Q: The target is acylphosphatase from Candidatus Kaiserbacteria: MLTELHAVISGKVQGVGYRDFVRANAEELGLKGWVKNKSDDTVEILAQGYPEKLRAFSELLQEGSVLAKVSGVATEFRTPKILYDDFSVKA

The starting nanobody, numbered sequentially rather than by an antibody scheme, is: QVQLQESGGGLVQAGGSLRLSCAASGGTIIVSDMAWFRQAPGKAREFAAGISWSGDFTDYEDSVKGRFTISRDNAKNTMYLQMNSLKPEDTAVYYCAAEIRRYSPRTGRWVGRNYWGKGTQVTVSS

The predicted pose of the binder on its target:
């Protein structure tokens, strides 16, 4: 069943290649949605796909890019209301 | 197959210097951001120093700032760590980490994953 993951990533996660790491891995897993930096220094992600792909993706979010220092990953799984057709990096 | 190979570790007296190298190899790859982590006996692995793909951004743990210098040579896919004024608490296995991108025929795009070397021992005697 198609599922939507909403995630907020805490730590030293901006300016360290984290959004591009997220986008590249989401595309490899066939996920749709977006990733963006927030003004409170977190990274916000919305990803849509099948649950096994979203679980693999969640592990990558915790690992992070090489320069990132992830201190927290807050997640919520929900039913998509709007379907995305790509995975984009928002400014 | 992708490999990260560390070298330059060894035994040195306190106050001395060592220079670590980490070379990435394995087929058609793009080496992106790289970092050194270290693990002292009985302790968790910790970030020591990192460098972005372009070299424009570097980051250091407070305990090594001013003593360690990270650099890279992208023509050789090699990262270096110059360690000066070494202290006994710097004794650890030093691991190279890198985001390495490989081409995905399925998506037509380059995909980065994190790779780790096997580590090189640094021992600083008092």
């Amino acid at each position: 069943m198609l599922t939507e993951l909403h995630a907020v990533i805490s730590g030293k996660v901006q300016g360290v290649g984290y959004r591009d790491f997220v986008r590249a891995n989401a595309e490899e897993l066939g996920l749709k949605g977006w990733v963006k930096n927030k003004s409170d220094d977190t990274v916000e992600i919305l990803a849509q796909g099948y649950p096994e792909k979203l679980r693999a993706f969640s592990e990558l979010l915790q690992e992070g890019s090489v320069l990132a220092k992830v201190s927290g990953v807050a997640t919520e799984f929900r039913t998509p209301k709007i379907l995305y057709d790509d995975f984009s990096v928002k400014a | 197959q992708v490999q990260l190979q560390e070298s330059g570790g060894g035994l040195v007296q306190a106050g001395g210097s060592l220079r670590l190298s980490c070379a990435a190899s394995g087929g058609t790859i793009i080496v992106s951001d790289m970092a050194w982590f270290r693990q002292a006996p009985g302790k968790a692995r910790e970030f020591a120093a990192g460098i972005s793909w372009s070299g424009d951004f570097t980051d250091y743990e407070d305990s090594v700032k001013g003593r360690f210098t990270i650099s890279r040579d992208n023509a050789k896919n090699t990262m270096y760590l110059q360690m000066n004024s070494l202290k006994p608490e710097d004794t650890a296995v030093y691991y190279c980490a890198a985001e390495i991108r490989r081409y995905s025929p399925r998506t037509g795009r380059w995909v980065g994953r994190n790779y780790w070397g096997k580590g090189t021992q640094v021992t600083v005697s008092s």

A: The structures and binding effects described here may be plausible, but all are computed, not measured.

Q: What comes of editing the binder with p.Ser52Asn, p.Phe57Tyr, p.Glu99Thr and p.Arg106Ser?

A: This variant is superior to the start by the score and becomes the running best. In CDR2, Tyr57 still rests on target Leu67 and adds a hydrogen bond to target Lys12, while residue 52 remains marginal. In CDR3, Thr99 removes a negative charge near target Asp20 and hydrogen-bonds to the target's Val66 backbone. These gains presumably outweigh losing Arg106's bonds to target Glu27 and Glu28.

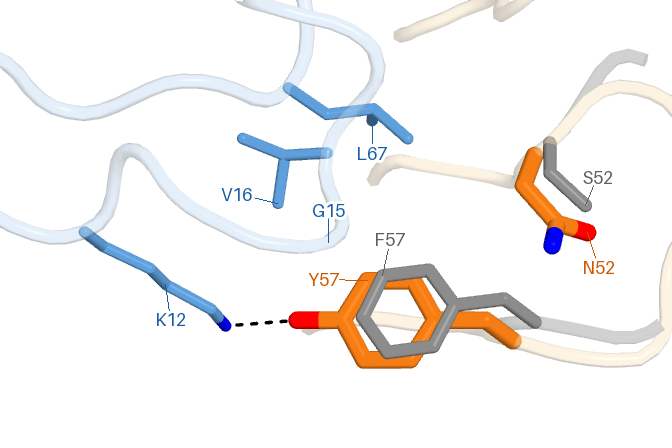
The edits p.Phe57Tyr and p.Ser52Asn, old side chains gray and new ones orange, with target Lys12, Val16 and Leu67 in blue. Here and below, any dashes link polar atoms that lie close in one sampled model; the text follows the consensus of the predictions, so the two can differ.

Q: What does p.Gly112Leu do on top of that?

A: By the score it is far superior, and it is carried forward. This CDR3 position keeps its backbone hydrogen bond to target Asn25 and now also lies against target Phe21 and Ala24. Leucine probably covers a nonpolar patch of helix that glycine leaves bare.

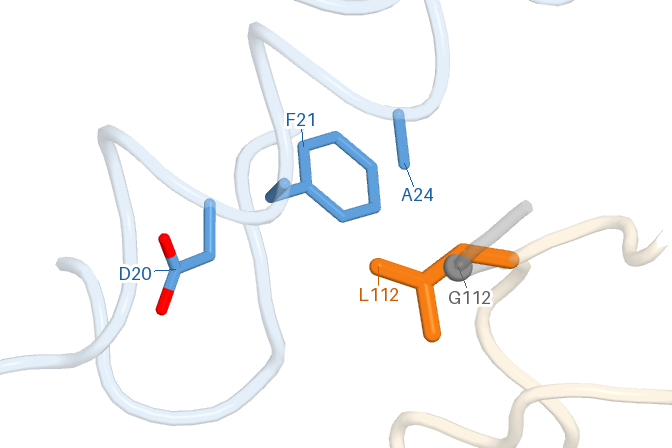
The edit p.Gly112Leu with target Asp20, Phe21 and Ala24.

Q: And p.Arg113Phe, next door?

A: It is far inferior by the score, so Arg113 stays. Arginine forms a hydrogen bond with target Asn25 and a salt bridge with target Glu28, whereas phenylalanine only grazes that asparagine. This polar part of the helix appears to need a polar, positive partner.

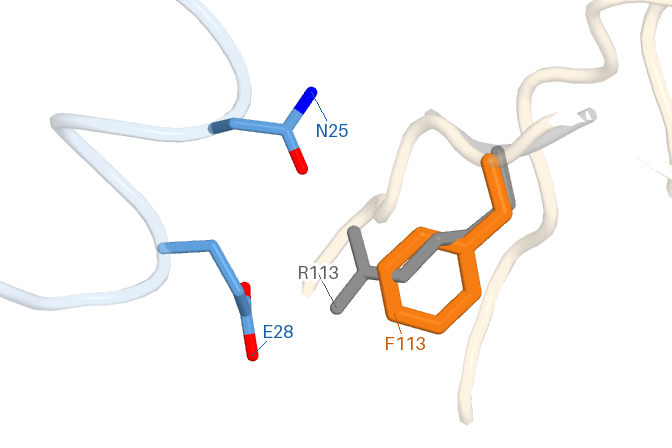
The edit p.Arg113Phe beside target Asn25 and Glu28.

Q: How do p.Thr58Ile and p.Val111Ser fare?

A: The pair is superior by the score and joins the running best. Residue 58 in CDR2 has no lasting target contact in either form, and Ser111 in CDR3 only brushes target Glu28, which valine lay against. Serine may suit that charged neighborhood, but the contacts do not really explain the gain.

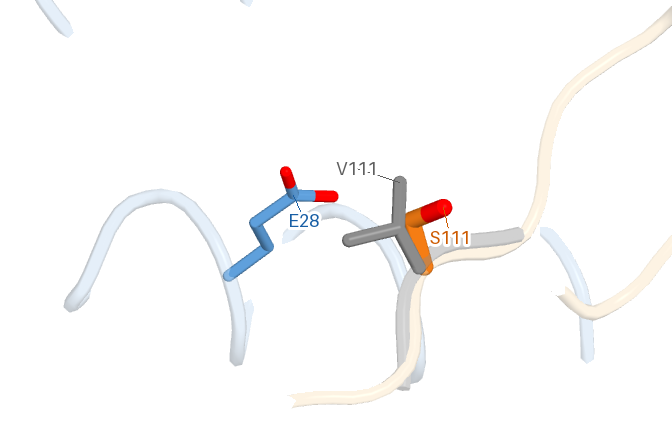
The edit p.Val111Ser beside target Glu28.

Q: What about p.Met34Glu, p.Ala35Val, p.Leu112Tyr and p.Asn114Ile?

A: The variant is far inferior by the score and is dropped. It has no reliable predicted placement, so its contacts are unknown. In the running best, Met34 and Ala35 of CDR1 sit by target Val66, Leu112 covers the helix patch, and Asn114 of CDR3 hydrogen-bonds to target Glu63 and Gly64. Isoleucine's side chain cannot make such bonds, although any of the edits could be responsible.

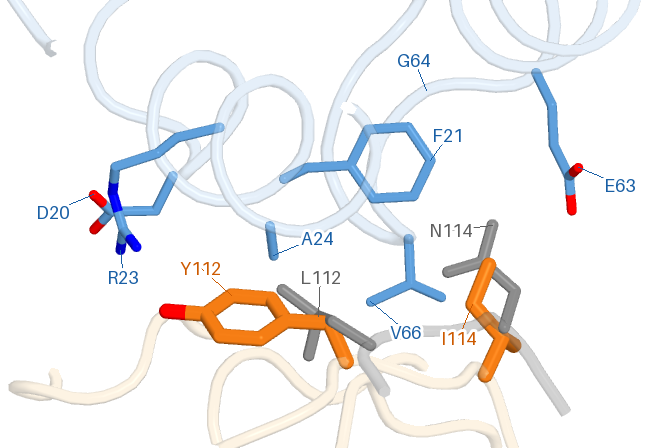
The edits p.Leu112Tyr and p.Asn114Ile with target Phe21, Ala24, Glu63 and Val66.

Q: Where do p.Ala97Phe and p.Thr99Trp lead?

A: To a variant far inferior by the score, which is set aside. In the running best, both CDR3 residues are small and close to target Val66, with Thr99 bonded to its backbone. Two aromatic side chains may crowd that loop, but there is no dependable model of the complex to confirm it.

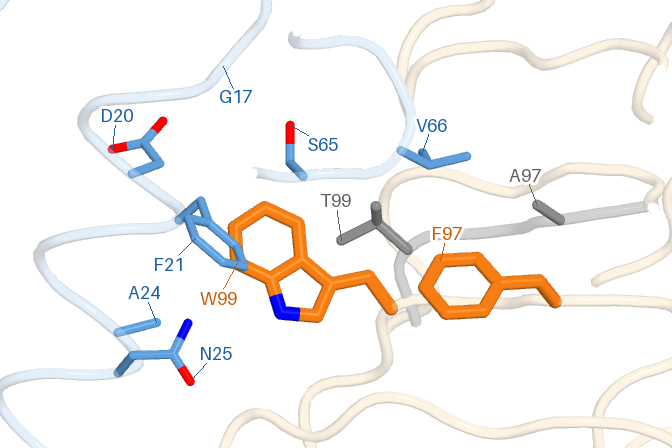
The edits p.Thr99Trp and p.Ala97Phe with target Phe21, Ser65 and Val66.

Q: How about p.Thr28Arg, p.Asp33Gly, p.Thr99Gln and p.Ser111Val?

A: Together they are far inferior by the score, and none is kept. Gln99 hydrogen-bonds to the target's backbone at Gly17 instead of Val66, and Gly33 in CDR1 only skims target Leu67, where aspartate rested. Binder Tyr57 also loses target Lys12 and Leu67, while binder Arg28 and Val111 make no stable contact. A shifted hold on the target's loops is a plausible cause.

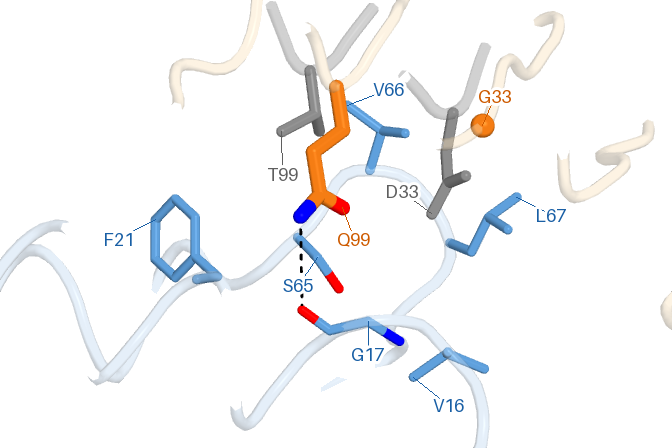
The edits p.Thr99Gln and p.Asp33Gly with target Gly17, Val66 and Leu67.

Q: What happens with p.Thr99Glu alone?

A: Restoring glutamate is inferior by the score, so Thr99 remains. Both residues touch target Ser65 and hydrogen-bond to the target's Val66 backbone. Glutamate also leans on that valine, while binder Ala35 loses contact with it. These changes explain little, though a negative charge may be unwelcome here, given its closeness to target Asp20 in the starting design.

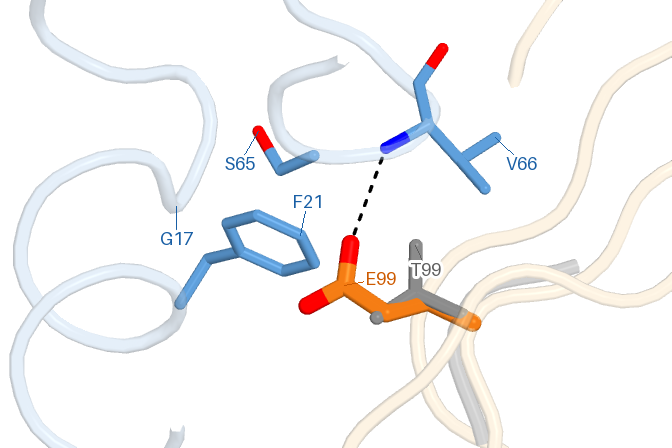
The edit p.Thr99Glu with target Gly17, Phe21, Ser65 and Val66.

Q: And p.Ser111Gly with p.Asn114Asp?

A: By the score this variant is far inferior, and the running best stands. Residue 111 stays at the fringe of target Glu28. Asp114 lies against target Ser65 and Val66 but lacks asparagine's hydrogen bonds to target Glu63 and the Gly64 backbone. Replacing a hydrogen-bond donor with a negative charge beside glutamate is the likely problem, though glycine's flexibility could contribute.

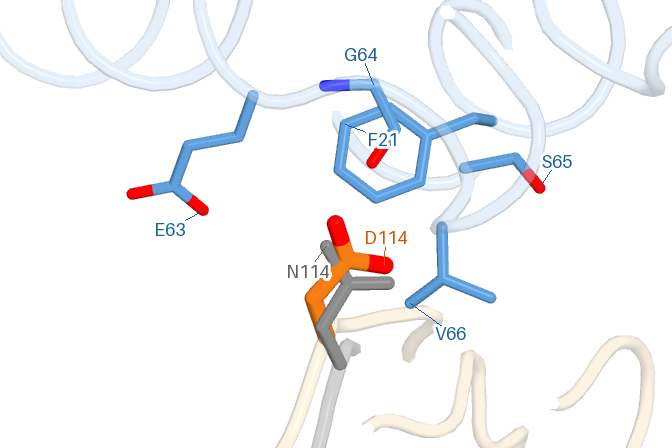
The edit p.Asn114Asp with target Glu63, Gly64, Ser65 and Val66.

Q: What is the result of p.Tyr57Arg, p.Ala97Ser and p.Arg109Tyr?

A: It is inferior by the score and is not retained. Arg57 merely grazes target Gly15, giving up tyrosine's contacts with target Lys12, Val16 and Leu67, and binder Asp59 loses its salt bridge to target Lys69. Residue 97 still brushes target Val66, and CDR3 residue 109 stays unengaged. Arginine may be a poor match for this lysine-bearing surface.

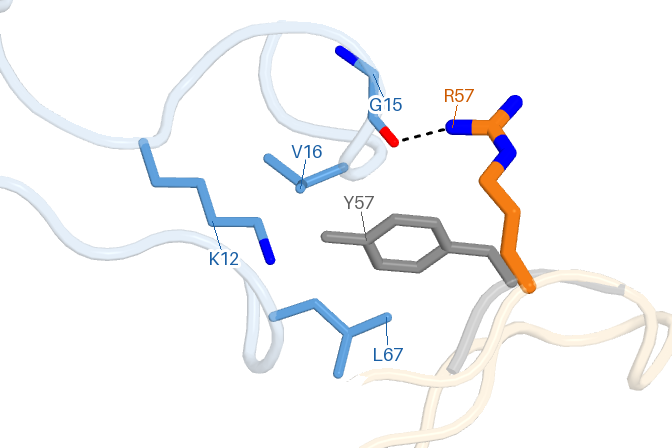
The edit p.Tyr57Arg with target Lys12, Gly15, Val16 and Leu67.

Q: How do p.Ala35Ile, p.Ala97Val, p.Ala98Thr and p.Arg113Tyr compare with the running best?

A: They are far inferior by the score and are discarded. No trustworthy arrangement of the complex emerges. All three alanines sit near target Val66, where branched side chains may not fit, and tyrosine cannot reproduce Arg113's salt bridge to target Glu28.

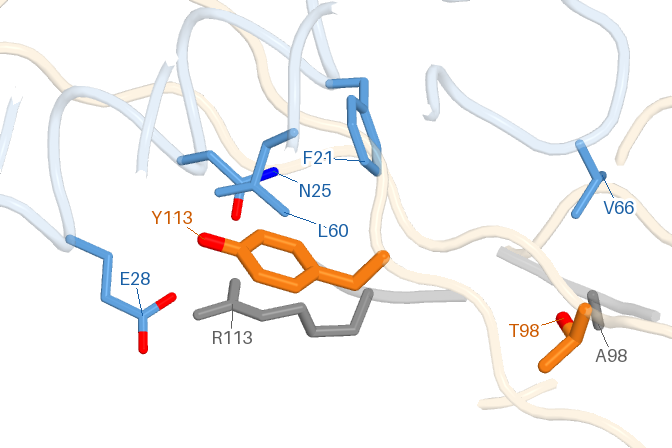
The edits p.Arg113Tyr and p.Ala98Thr, laid onto the earlier design's pose, with target Asn25, Glu28 and Val66.

Q: What of p.Gly50Asp, p.Asp59Val and p.Thr99Ile?

A: That combination is far inferior by the score and goes no further. Its position on the target is uncertain. Chemically, valine cannot keep the salt bridges from Asp59 in CDR2 to target Lys12 and Lys69, isoleucine lacks Thr99's hydroxyl, and Asp50 would put a charge near nonpolar target Leu67.

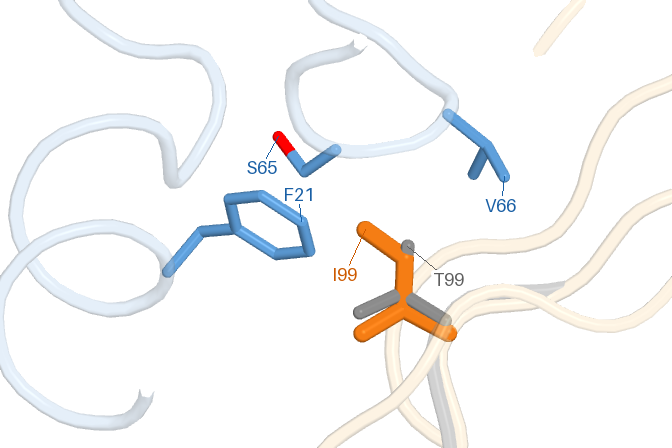
The edit p.Thr99Ile, laid onto the earlier design's pose, with target Phe21, Ser65 and Val66.

Q: And p.Asp33Asn, p.Ala35Ser and p.Gly50Lys?

A: This variant is also far inferior by the score and is left behind. It cannot be placed with confidence. The original residues face target Val66 and Leu67, so a polar serine or a long, charged lysine may suit those hydrophobic side chains poorly.

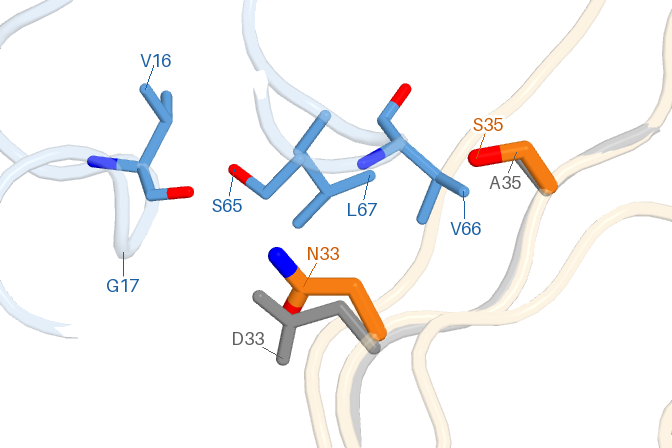
The edits p.Asp33Asn and p.Ala35Ser, laid onto the earlier design's pose, with target Val66 and Leu67.

Q: What does p.Arg101Tyr do?

A: It is about level by the score, so the running best keeps arginine. This CDR3 residue is peripheral either way: arginine skims target Ala24, and tyrosine skims target Asp20 and Arg23. A new hydrogen bond from binder Arg109 to the target's Glu27 backbone brings no evident benefit.

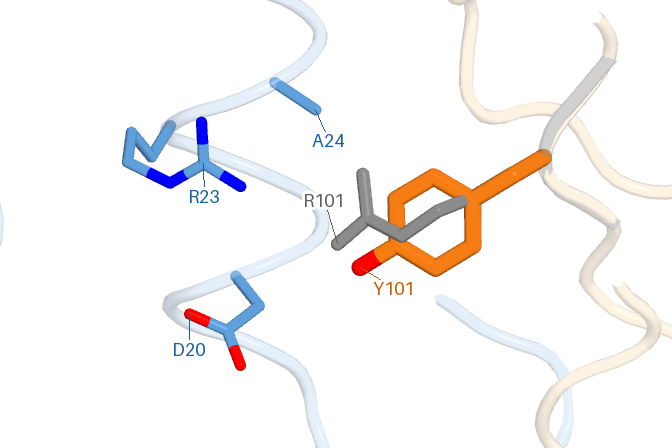
The edit p.Arg101Tyr with target Asp20, Arg23 and Ala24.

Q: How does a variant with p.Asp33Leu, p.Asn52Tyr, p.Tyr57Thr and p.Asn114Lys fare?

A: By the score it is far inferior, and nothing carries forward. The prediction settles on no reliable complex. The first three edits alter residues around target Leu67, and the fourth removes the asparagine bonded to target Glu63 and Gly64. Disturbing both ends of that stretch may be too much.

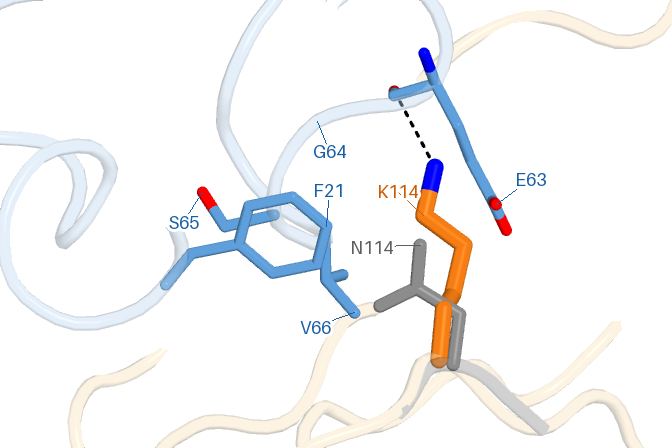
The edit p.Asn114Lys with target Glu63, Gly64 and Val66.

Q: What about p.Ala97Tyr by itself?

A: It is far inferior by the score, and Ala97 stays. Where alanine only brushes target Val66, tyrosine presses against it and hydrogen-bonds to target Glu63. However, binder Ala35 loses target Val66, and binder Tyr57 loses target Val16. The large ring probably makes its own contacts at the expense of the wider fit.

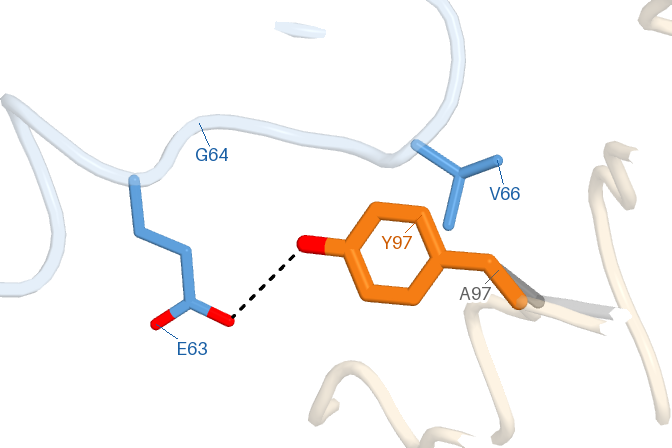
The edit p.Ala97Tyr with target Glu63, Gly64 and Val66.

Q: And p.Ser32Thr, p.Asp33Gly and p.Arg101Tyr?

A: This variant is superior by the score and becomes the running best. Tyr101 now hydrogen-bonds to target Arg23, Gly33 eases away from target Leu67, and residue 32 in CDR1 remains out of steady contact. Binder Ala97 takes over from Ala35 against target Val66, Leu112 extends to target Asp20, and Arg113 loses its bond to target Asn25.

Removing the Asp33 side chain may let the binder settle differently. Still, no edit earns sole credit, since Tyr101 alone is neutral and Gly33 also appears in a far inferior variant.

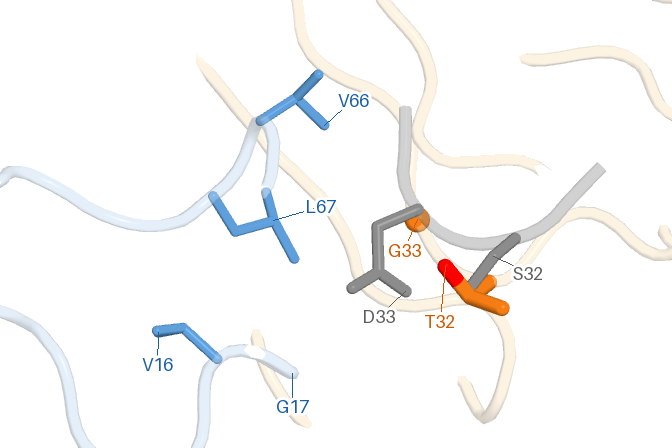
The edits p.Asp33Gly and p.Ser32Thr with target Val16, Gly17, Val66 and Leu67.

Q: What comes of p.Tyr101Gly and p.Ser111Leu?

A: The pair is inferior by the score and is not adopted. Gly101 forfeits the hydrogen bond to target Arg23, and Leu111 sets a nonpolar side chain against target Glu28, which serine hardly reached. Either could account for the decline.

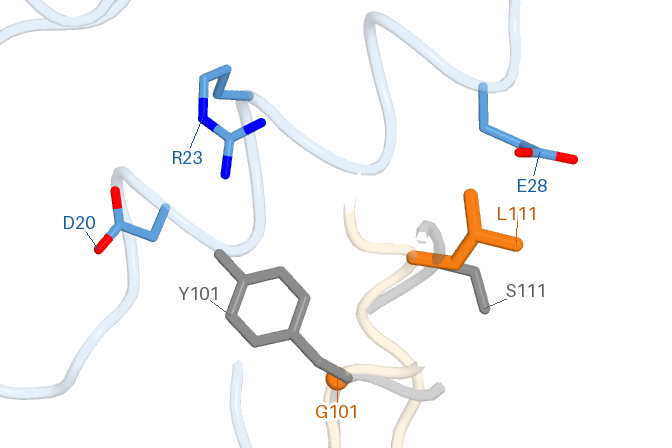
The edits p.Tyr101Gly and p.Ser111Leu with target Asp20, Arg23 and Glu28.

Q: Which design is best overall?

A: The one carrying p.Ser32Thr, p.Asp33Gly, p.Ser52Asn, p.Phe57Tyr, p.Thr58Ile, p.Glu99Thr, p.Arg101Tyr, p.Arg106Ser, p.Val111Ser and p.Gly112Leu. It is far superior to the start by the score, and its interface is predicted with confidence.

Its sequence is: QVQLQESGGGLVQAGGSLRLSCAASGGTIIVTGMAWFRQAPGKAREFAAGINWSGDYIDYEDSVKGRFTISRDNAKNTMYLQMNSLKPEDTAVYYCAATIYRYSPSTGRWSLRNYWGKGTQVTVSS

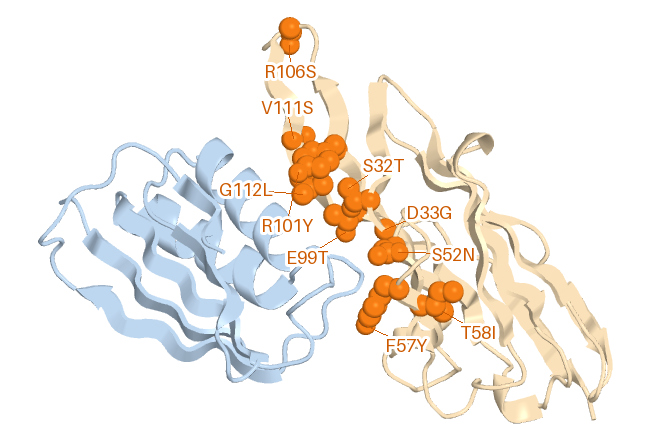
The whole final complex, with the target pale blue, the binder pale orange and side chains that differ from the start as orange spheres.

Q: What does this target want from a binder?

A: Along the target's helix, the predictions favor binder Leu112 over target Phe21 and Ala24, and positive Arg113 opposite target Glu28. At the target's Val66 loop, they favor small Ala97 and neutral, hydrogen-bonding Thr99. Single edits support all four choices.

With less direct evidence, they favor Asn114 as a hydrogen-bond donor to target Glu63 and Gly64, aromatic Tyr57 on target Val16 and Leu67, and Tyr101 bonded to target Arg23. Acidic Asp59 pairs with target Lys12 and Lys69, with the binder's framework Phe47 resting against the latter.

The predictions disfavor a bulky ring at binder position 97, glutamate at 99 and phenylalanine at 113. Judging from combined edits only, they also discourage replacing Asn114, adding charge at 50 or enlarging the binder's other small residues around target Val66.